Side-chain preferences of a minibinder for a GatB/YqeY domain

The surface covered by the binder was a largely helical face of a bacterial GatB/YqeY domain-containing protein, where exposed hydrophobic side chains lay among charged ones. The 69-residue minibinder met it with two helices. All structures and binding effects described here were predicted by computation, and none was measured.

Target sequence: MSLKAQLMDDMKAAMKAKEDGKQKLAVIRMVRSAIRQTEIDGQKELDDNDIIALISKEVKMRKDSIDEFKKGGREDLVAQTEAEIAVLMPYLPEQLSEEEVRALVKEAIAVTNATTPKDMGKVMGQLMPKVKGRADGKMVNTIVKELLG

Starting binder sequence: DEERDILIEEIRAAFRTAMMRLLSALKRRGVSLERRNEVLNFTSPAFERFIRALARALEREEESDDDDD

Computed backbone of the complex, before any changes:
Amino acid sequence: MSLKAQLMDDMKAAMKAKEDGKQKLAVIRMVRSAIRQTEIDGQKELDDNDIIALISKEVKMRKDSIDEFKKGGREDLVAQTEAEIAVLMPYLPEQLSEEEVRALVKEAIAVTNATTPKDMGKVMGQLMPKVKGRADGKMVNTIVKELLG
Amino acid sequence: DEERDILIEEIRAAFRTAMMRLLSALKRRGVSLERRNEVLNFTSPAFERFIRALARALEREEESDDDDD
């Protein structure tokens, strides 16, 4: 079943749950709206990998914002944001550890014969299908720079 | 009424997302944590006042089916 179909089914289930599904419904509708807008802007249909990337970006933004909200003393926003992440995480594939990312980066460097930071684009091109939605992009970039430098 | 509550909840989620993006943009431009907290503390109560006003306006529209011409 595609992620679009799963999001639709989960939206319908959240609607039937009424009060208990209200927050989940809001998050799912936000994701579906972002998908439609991206498809309109890009004039193409998003596949599961594209949707995973979209959701992963939303999760990362929310994790970063939790740190900001904590520093601002806004524990109410922290709780609400954590609940939103909990709705989104099931749509993402199992996350990679730093050690697993390092292994994939070493493999990508070997496959591309990369030797310097100028080869970053070749390494990232080989690597992205394997880490998309499974690892923090900043962490991946840091590890690639470390191993190429 | 259920539909109204769903709409209000969607607007709340949209506001949280917009606030997150605003704070992230301010951080990228080097705006200090203290000033970002000022933005957060100003906008949150203003948004809650807006939500209360919207909810009251939607209730008045439901109660007022009369022609207002």

The binder's first helix ran from target Lys22 and Arg29 to target Met61 and Phe69, while its second lay against target Glu68, Lys71 and Arg74. Each candidate carried one or more binder mutations and was compared with the current lead, initially the starting design.

The first candidate, Leu33Gln, ranked far higher and became the current lead. Both side chains rested against target Lys71 from the second helix, so the contacts did not explain the gain. A polar amide may simply have suited this charged neighbourhood better than leucine.

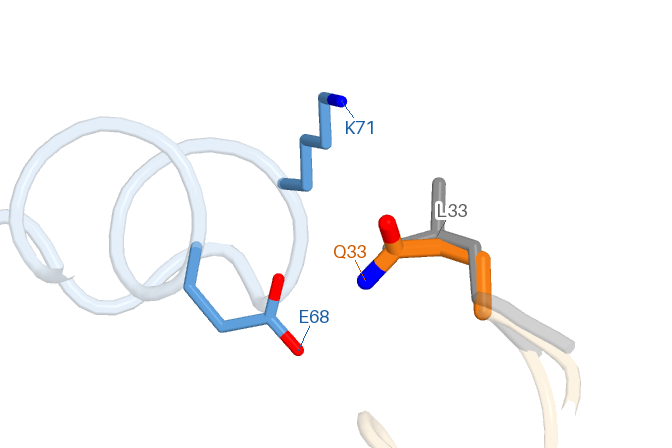
Leu33Gln beside target Glu68 and Lys71, with the old side chain in gray, the new one in orange and target residues in blue. Here and below, any dashes link polar atoms that lie close in one sampled model; the description keeps to bonds found in a majority of the models.

Glu9Lys was predicted to diminish binding and was discarded. This first-helix position still touched target Lys22, but binder Glu10 no longer lay against target Arg29. Placing a positive charge beside a target lysine was a plausible cause.

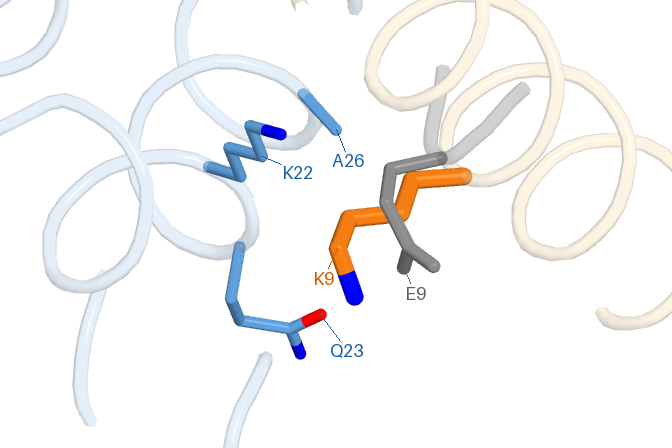
Glu9Lys with target Lys22, Gln23 and Ala26.

With Ala13Val and Met19Leu, computed binding went up, and both were carried forward. In the first helix, Ala13 had only grazed the target, whereas valine reached target Ala26 and Met30. Leu19 settled against target Phe69, which methionine had scarcely touched. Better hydrophobic packing probably helped, although the two contributions could not be separated.

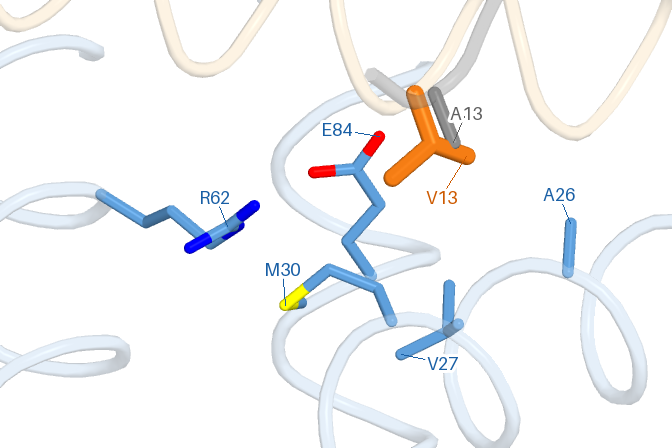
Ala13Val with target Ala26, Val27 and Met30.

Leu40Tyr underperformed badly in silico. The second-helix tyrosine kept leucine's contacts with target Phe69 and Arg74 and added a hydrogen bond to the backbone of target Glu68. However, binder Arg16, Leu19 and Met20 lost contact with target Leu77, Phe69 and Thr81, respectively, suggesting that the larger ring disturbed the neighbouring helix's fit.

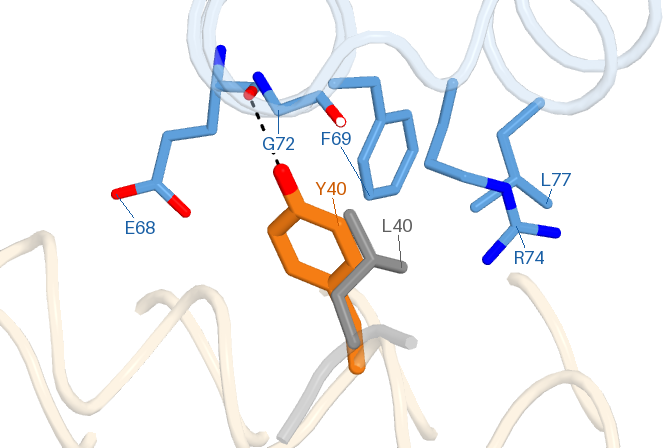
Leu40Tyr with target Glu68, Phe69 and Arg74.

The predicted effect of Met20Leu was strongly negative. From the first helix, methionine had spanned target Met61, Arg62, Ser65, Phe69 and Thr81, but leucine fell short of Phe69 and Thr81. Binder Asn37 also lost its hydrogen bond to the backbone of target Lys71. The pocket appeared to suit a long, flexible, unbranched side chain.

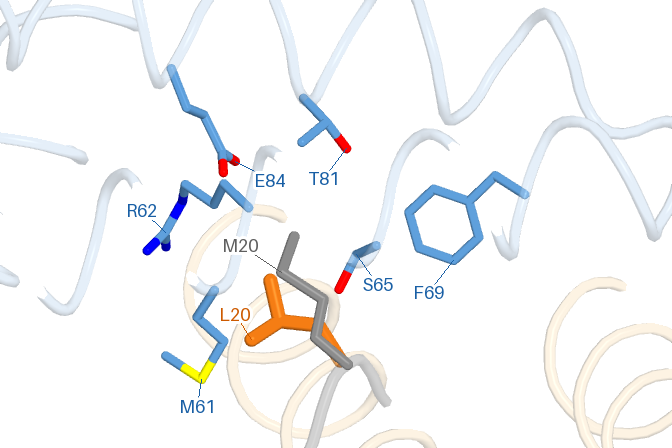
Met20Leu with target Met61, Arg62, Ser65, Phe69 and Thr81.

A candidate combining Ile6Gln, Glu10Asp, Ser24Leu and Ser44Val outperformed the current lead in silico and replaced it. Gln6 kept isoleucine's contact with target Leu25 and added a hydrogen bond to the backbone of target Lys22, while Asp10 preserved the salt bridge to target Arg29. Leu24 reached target Met61 and Asp64, where serine had made no steady contact. Val44 exchanged a hydrogen bond to target Arg74 for packing against it. No single mutation could be credited.

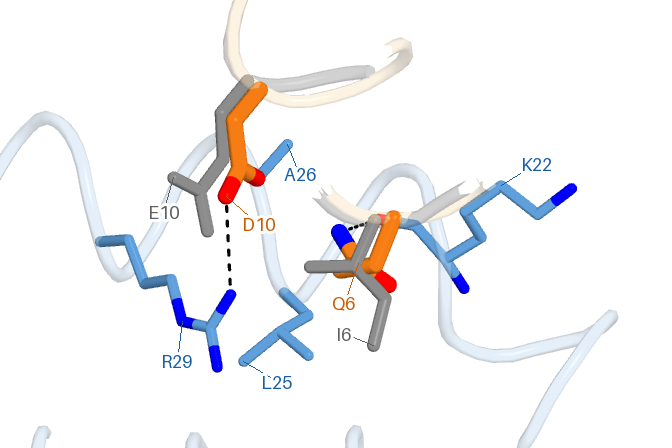
Ile6Gln and Glu10Asp with target Lys22, Leu25, Ala26 and Arg29.

Computed binding fell sharply with Glu9Asp, Val13Phe, Leu23Phe and Leu24Ile. The shorter Asp9 lost target Lys22 and Gln23, Phe23 shifted from target Phe69 to Glu68, and Ile24 only brushed target Met61. Phe13 extended to target Val27 and Glu84, but any benefit was evidently outweighed.

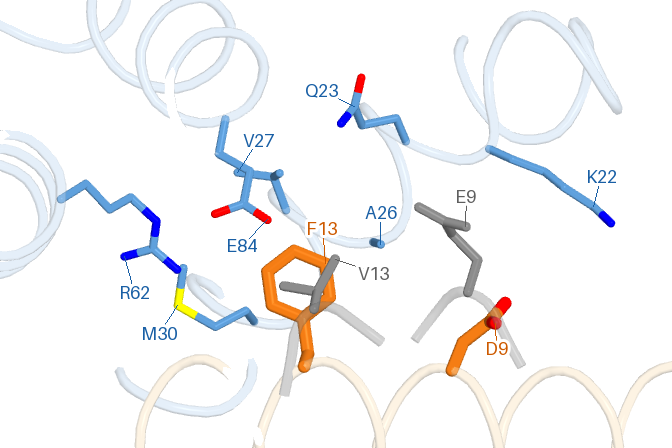
Val13Phe and Glu9Asp with target Lys22, Gln23, Ala26, Met30 and Glu84.

Glu2Arg, Arg21Glu, Leu23Asn and Val44Pro together ranked far lower. The charge reversals at positions 2 and 21 removed salt bridges to target Lys18 and Glu58, although Arg2 found the backbone of target Met15. Asn23 gave up target Phe69, and Pro44, a residue poorly suited to helices, hardly reached target Arg74. Any of these changes could have contributed.

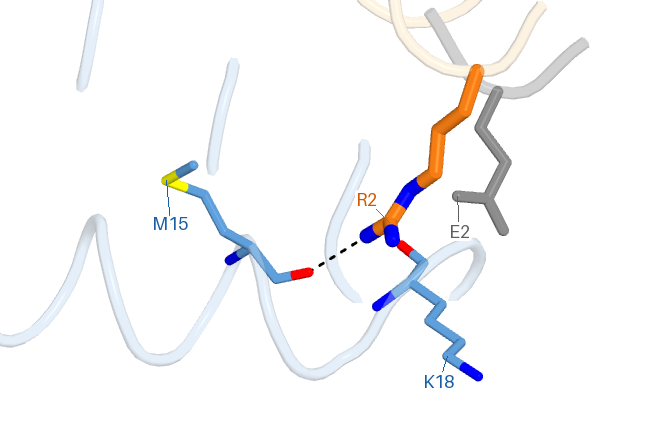
Glu2Arg with target Met15 and Lys18.

Asp5Asn, Glu9Lys, Asp10Ala and Arg36His were predicted to diminish binding greatly. Position 5 had been marginal already, but Ala10 and His36 forfeited salt bridges to target Arg29 and Glu68. New ion pairs, including one between binder Lys9 and target Glu19, apparently did not compensate.

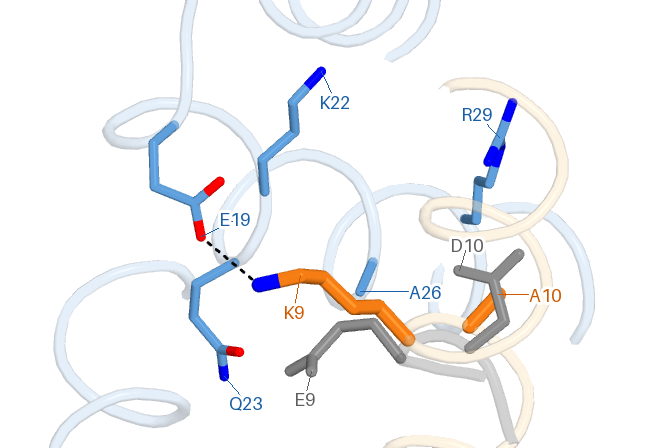
Glu9Lys and Asp10Ala with target Glu19, Lys22, Ala26 and Arg29.

Glu2Tyr with Ala55Lys left computed binding essentially unchanged, and the current lead stayed. Tyr2 still lay against target Lys18 without glutamate's salt bridge, which suggested that this peripheral ion pair was dispensable. Position 55, in the second helix, made no steady target contact in either form.

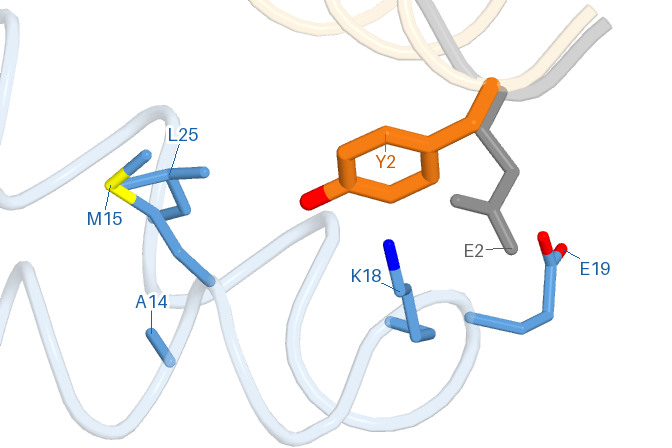
Glu2Tyr with target Met15, Lys18 and Glu19.

The candidate carrying Val13Phe, Arg21Ile, Leu24Arg and Leu40Lys underperformed by a wide margin in silico. Phe13 again touched more of the target than valine, and Arg24 and Lys40 formed salt bridges to target Asp64 and Glu68. Against this, Ile21 lost the bridge to target Glu58, and Lys40 no longer reached target Gly72 or Arg74. Exposed ion pairs may have been poor substitutes for a close hydrophobic fit.

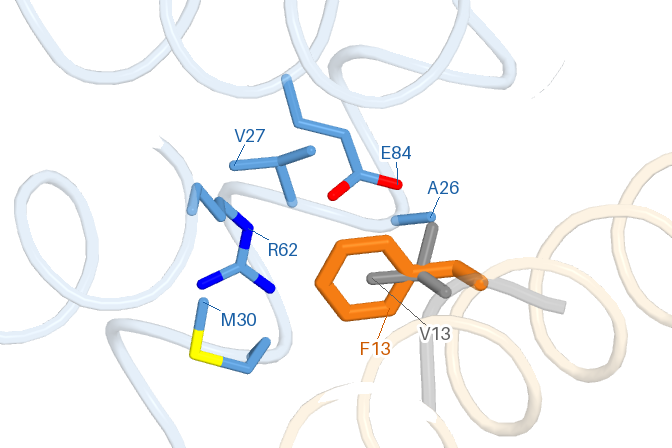
Val13Phe with target Ala26, Val27, Met30, Arg62 and Glu84.

Asp5Arg and Glu9Ala ranked about level with the current lead and were not retained. Arg5, unlike the marginal aspartate, paired with target Glu19, but it also approached the like charge of target Lys22. Ala9 kept contact with that lysine and lost target Gln23. The effects were either small or offset each other.

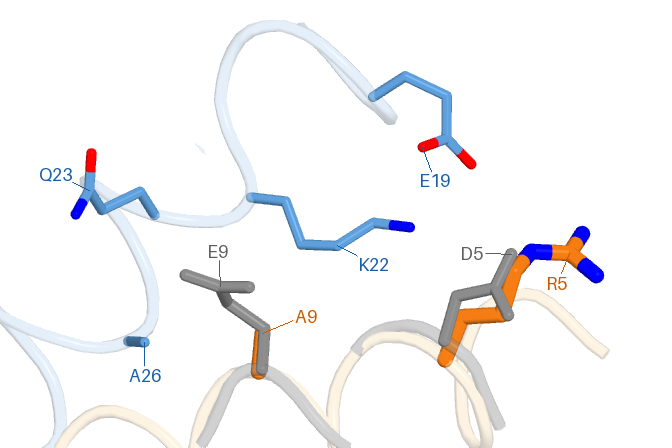
Glu9Ala and Asp5Arg with target Glu19, Lys22 and Gln23.

For Glu2Lys, Asp10Ser, Met20Phe and Lys27Tyr, the predicted effect was heavily negative. Salt bridges to target Lys18 and Arg29 disappeared, and Tyr27 removed a like-charge approach to target Lys71 without making a steady contact itself. Phe20 touched the same residues as methionine, yet binder Leu24 came away from target Met61. The rigid ring may have fitted less well, but its effect was not isolated.

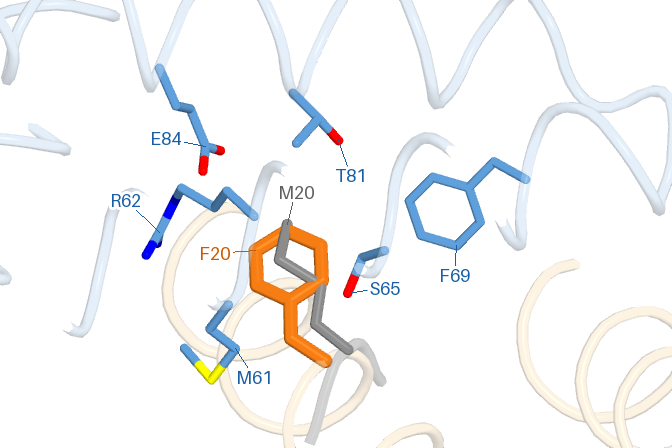
Met20Phe with target Met61, Arg62, Ser65, Phe69 and Thr81.

Asp10Ile, Met20Trp, Leu24Tyr and Leu40Tyr ranked far lower. The complex could not be modelled with confidence, so the new contacts were unknown. Loss of the acid facing target Arg29 and crowding by large rings near target Met61 and Phe69 were both possible causes.

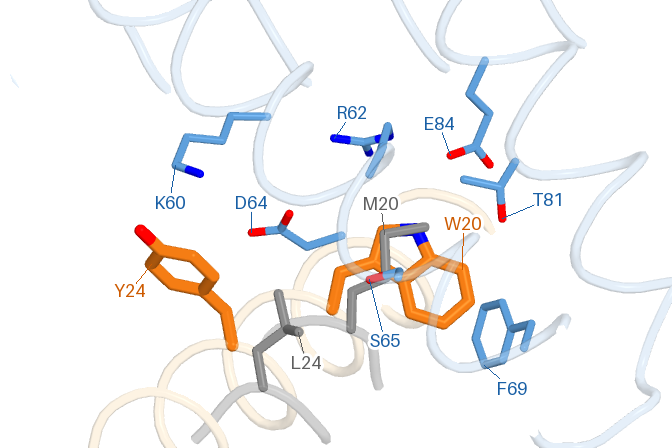
Met20Trp and Leu24Tyr with target Arg62, Asp64, Ser65 and Phe69.

Computed binding went down with Asp5Trp, Gln6Ile, Leu40Thr and Val44Lys. Trp5 gained packing against target Lys22 and Leu25, but Ile6 could not retain glutamine's hydrogen bond. Thr40 made a backbone hydrogen bond to target Arg74 while losing target Phe69 and Gly72, and Lys44 put a probably unfavourable positive charge beside the same arginine.

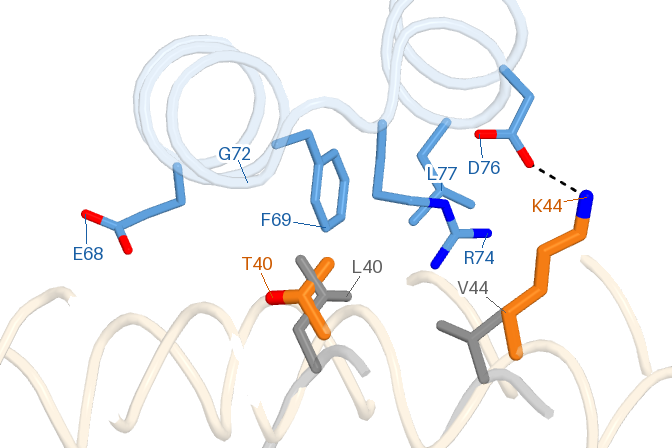
Leu40Thr and Val44Lys with target Phe69, Gly72 and Arg74.

Thr17Ile, Arg21Met, Gln33Glu and Asn37Asp underperformed in silico. Ile17 traded a hydrogen bond to target Arg62 for packing against target Met30 and Met61, and Met21 lost the salt bridge to target Glu58. Glu33 stayed against target Lys71, but Asp37, lacking asparagine's amide donor, lost the hydrogen bond to that residue's backbone. The missing polar contacts may have outweighed the added packing.

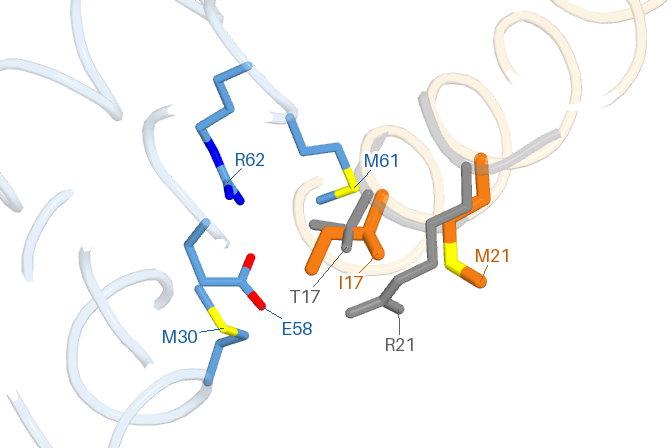
Thr17Ile and Arg21Met with target Met30, Glu58, Met61 and Arg62.

The best design overall was therefore the sixth candidate, which had accumulated Ile6Gln, Glu10Asp, Ala13Val, Met19Leu, Ser24Leu, Leu33Gln and Ser44Val. It ranked far above the starting design, with a confidently predicted interface.

Final binder sequence: DEERDQLIEDIRVAFRTALMRLLLALKRRGVSQERRNEVLNFTVPAFERFIRALARALEREEESDDDDD

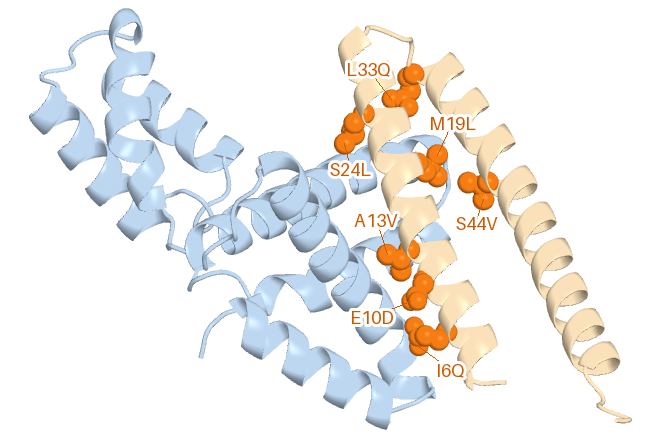
The final complex, with the target in pale blue, the binder in pale orange and side chains that differ from the start as orange spheres.

Taken together, the predictions favoured a binder with a hydrophobic centre of moderately sized side chains. Met20 reached across the target pocket from Met61 to Thr81, and leucines at binder positions 19, 23 and 40 surrounded target Phe69. Binder Val13, Leu24 and Val44 extended the packing to target Met30, Met61 and Arg74. Single mutations gave the firmest support, favouring methionine over leucine at position 20, leucine over tyrosine at 40, glutamine over leucine at 33 and glutamate over lysine at 9.

Around this centre, the preferred design offered an acid at position 10 for target Arg29, arginines at 16, 21 and 36 for target Glu84, Glu58 and Glu68, and hydrogen-bonding side chains at 6, 17 and 37. These were either changed only in combination or, like Arg16, never varied, so their individual worth remained uncertain. Positions 2, 5 and 55 appeared more tolerant. The predictions argued against lysine at position 9, against shortening the side chain at 20 and, mostly on evidence from combined mutations, against aromatic rings at 13, 20, 23, 24 and 40.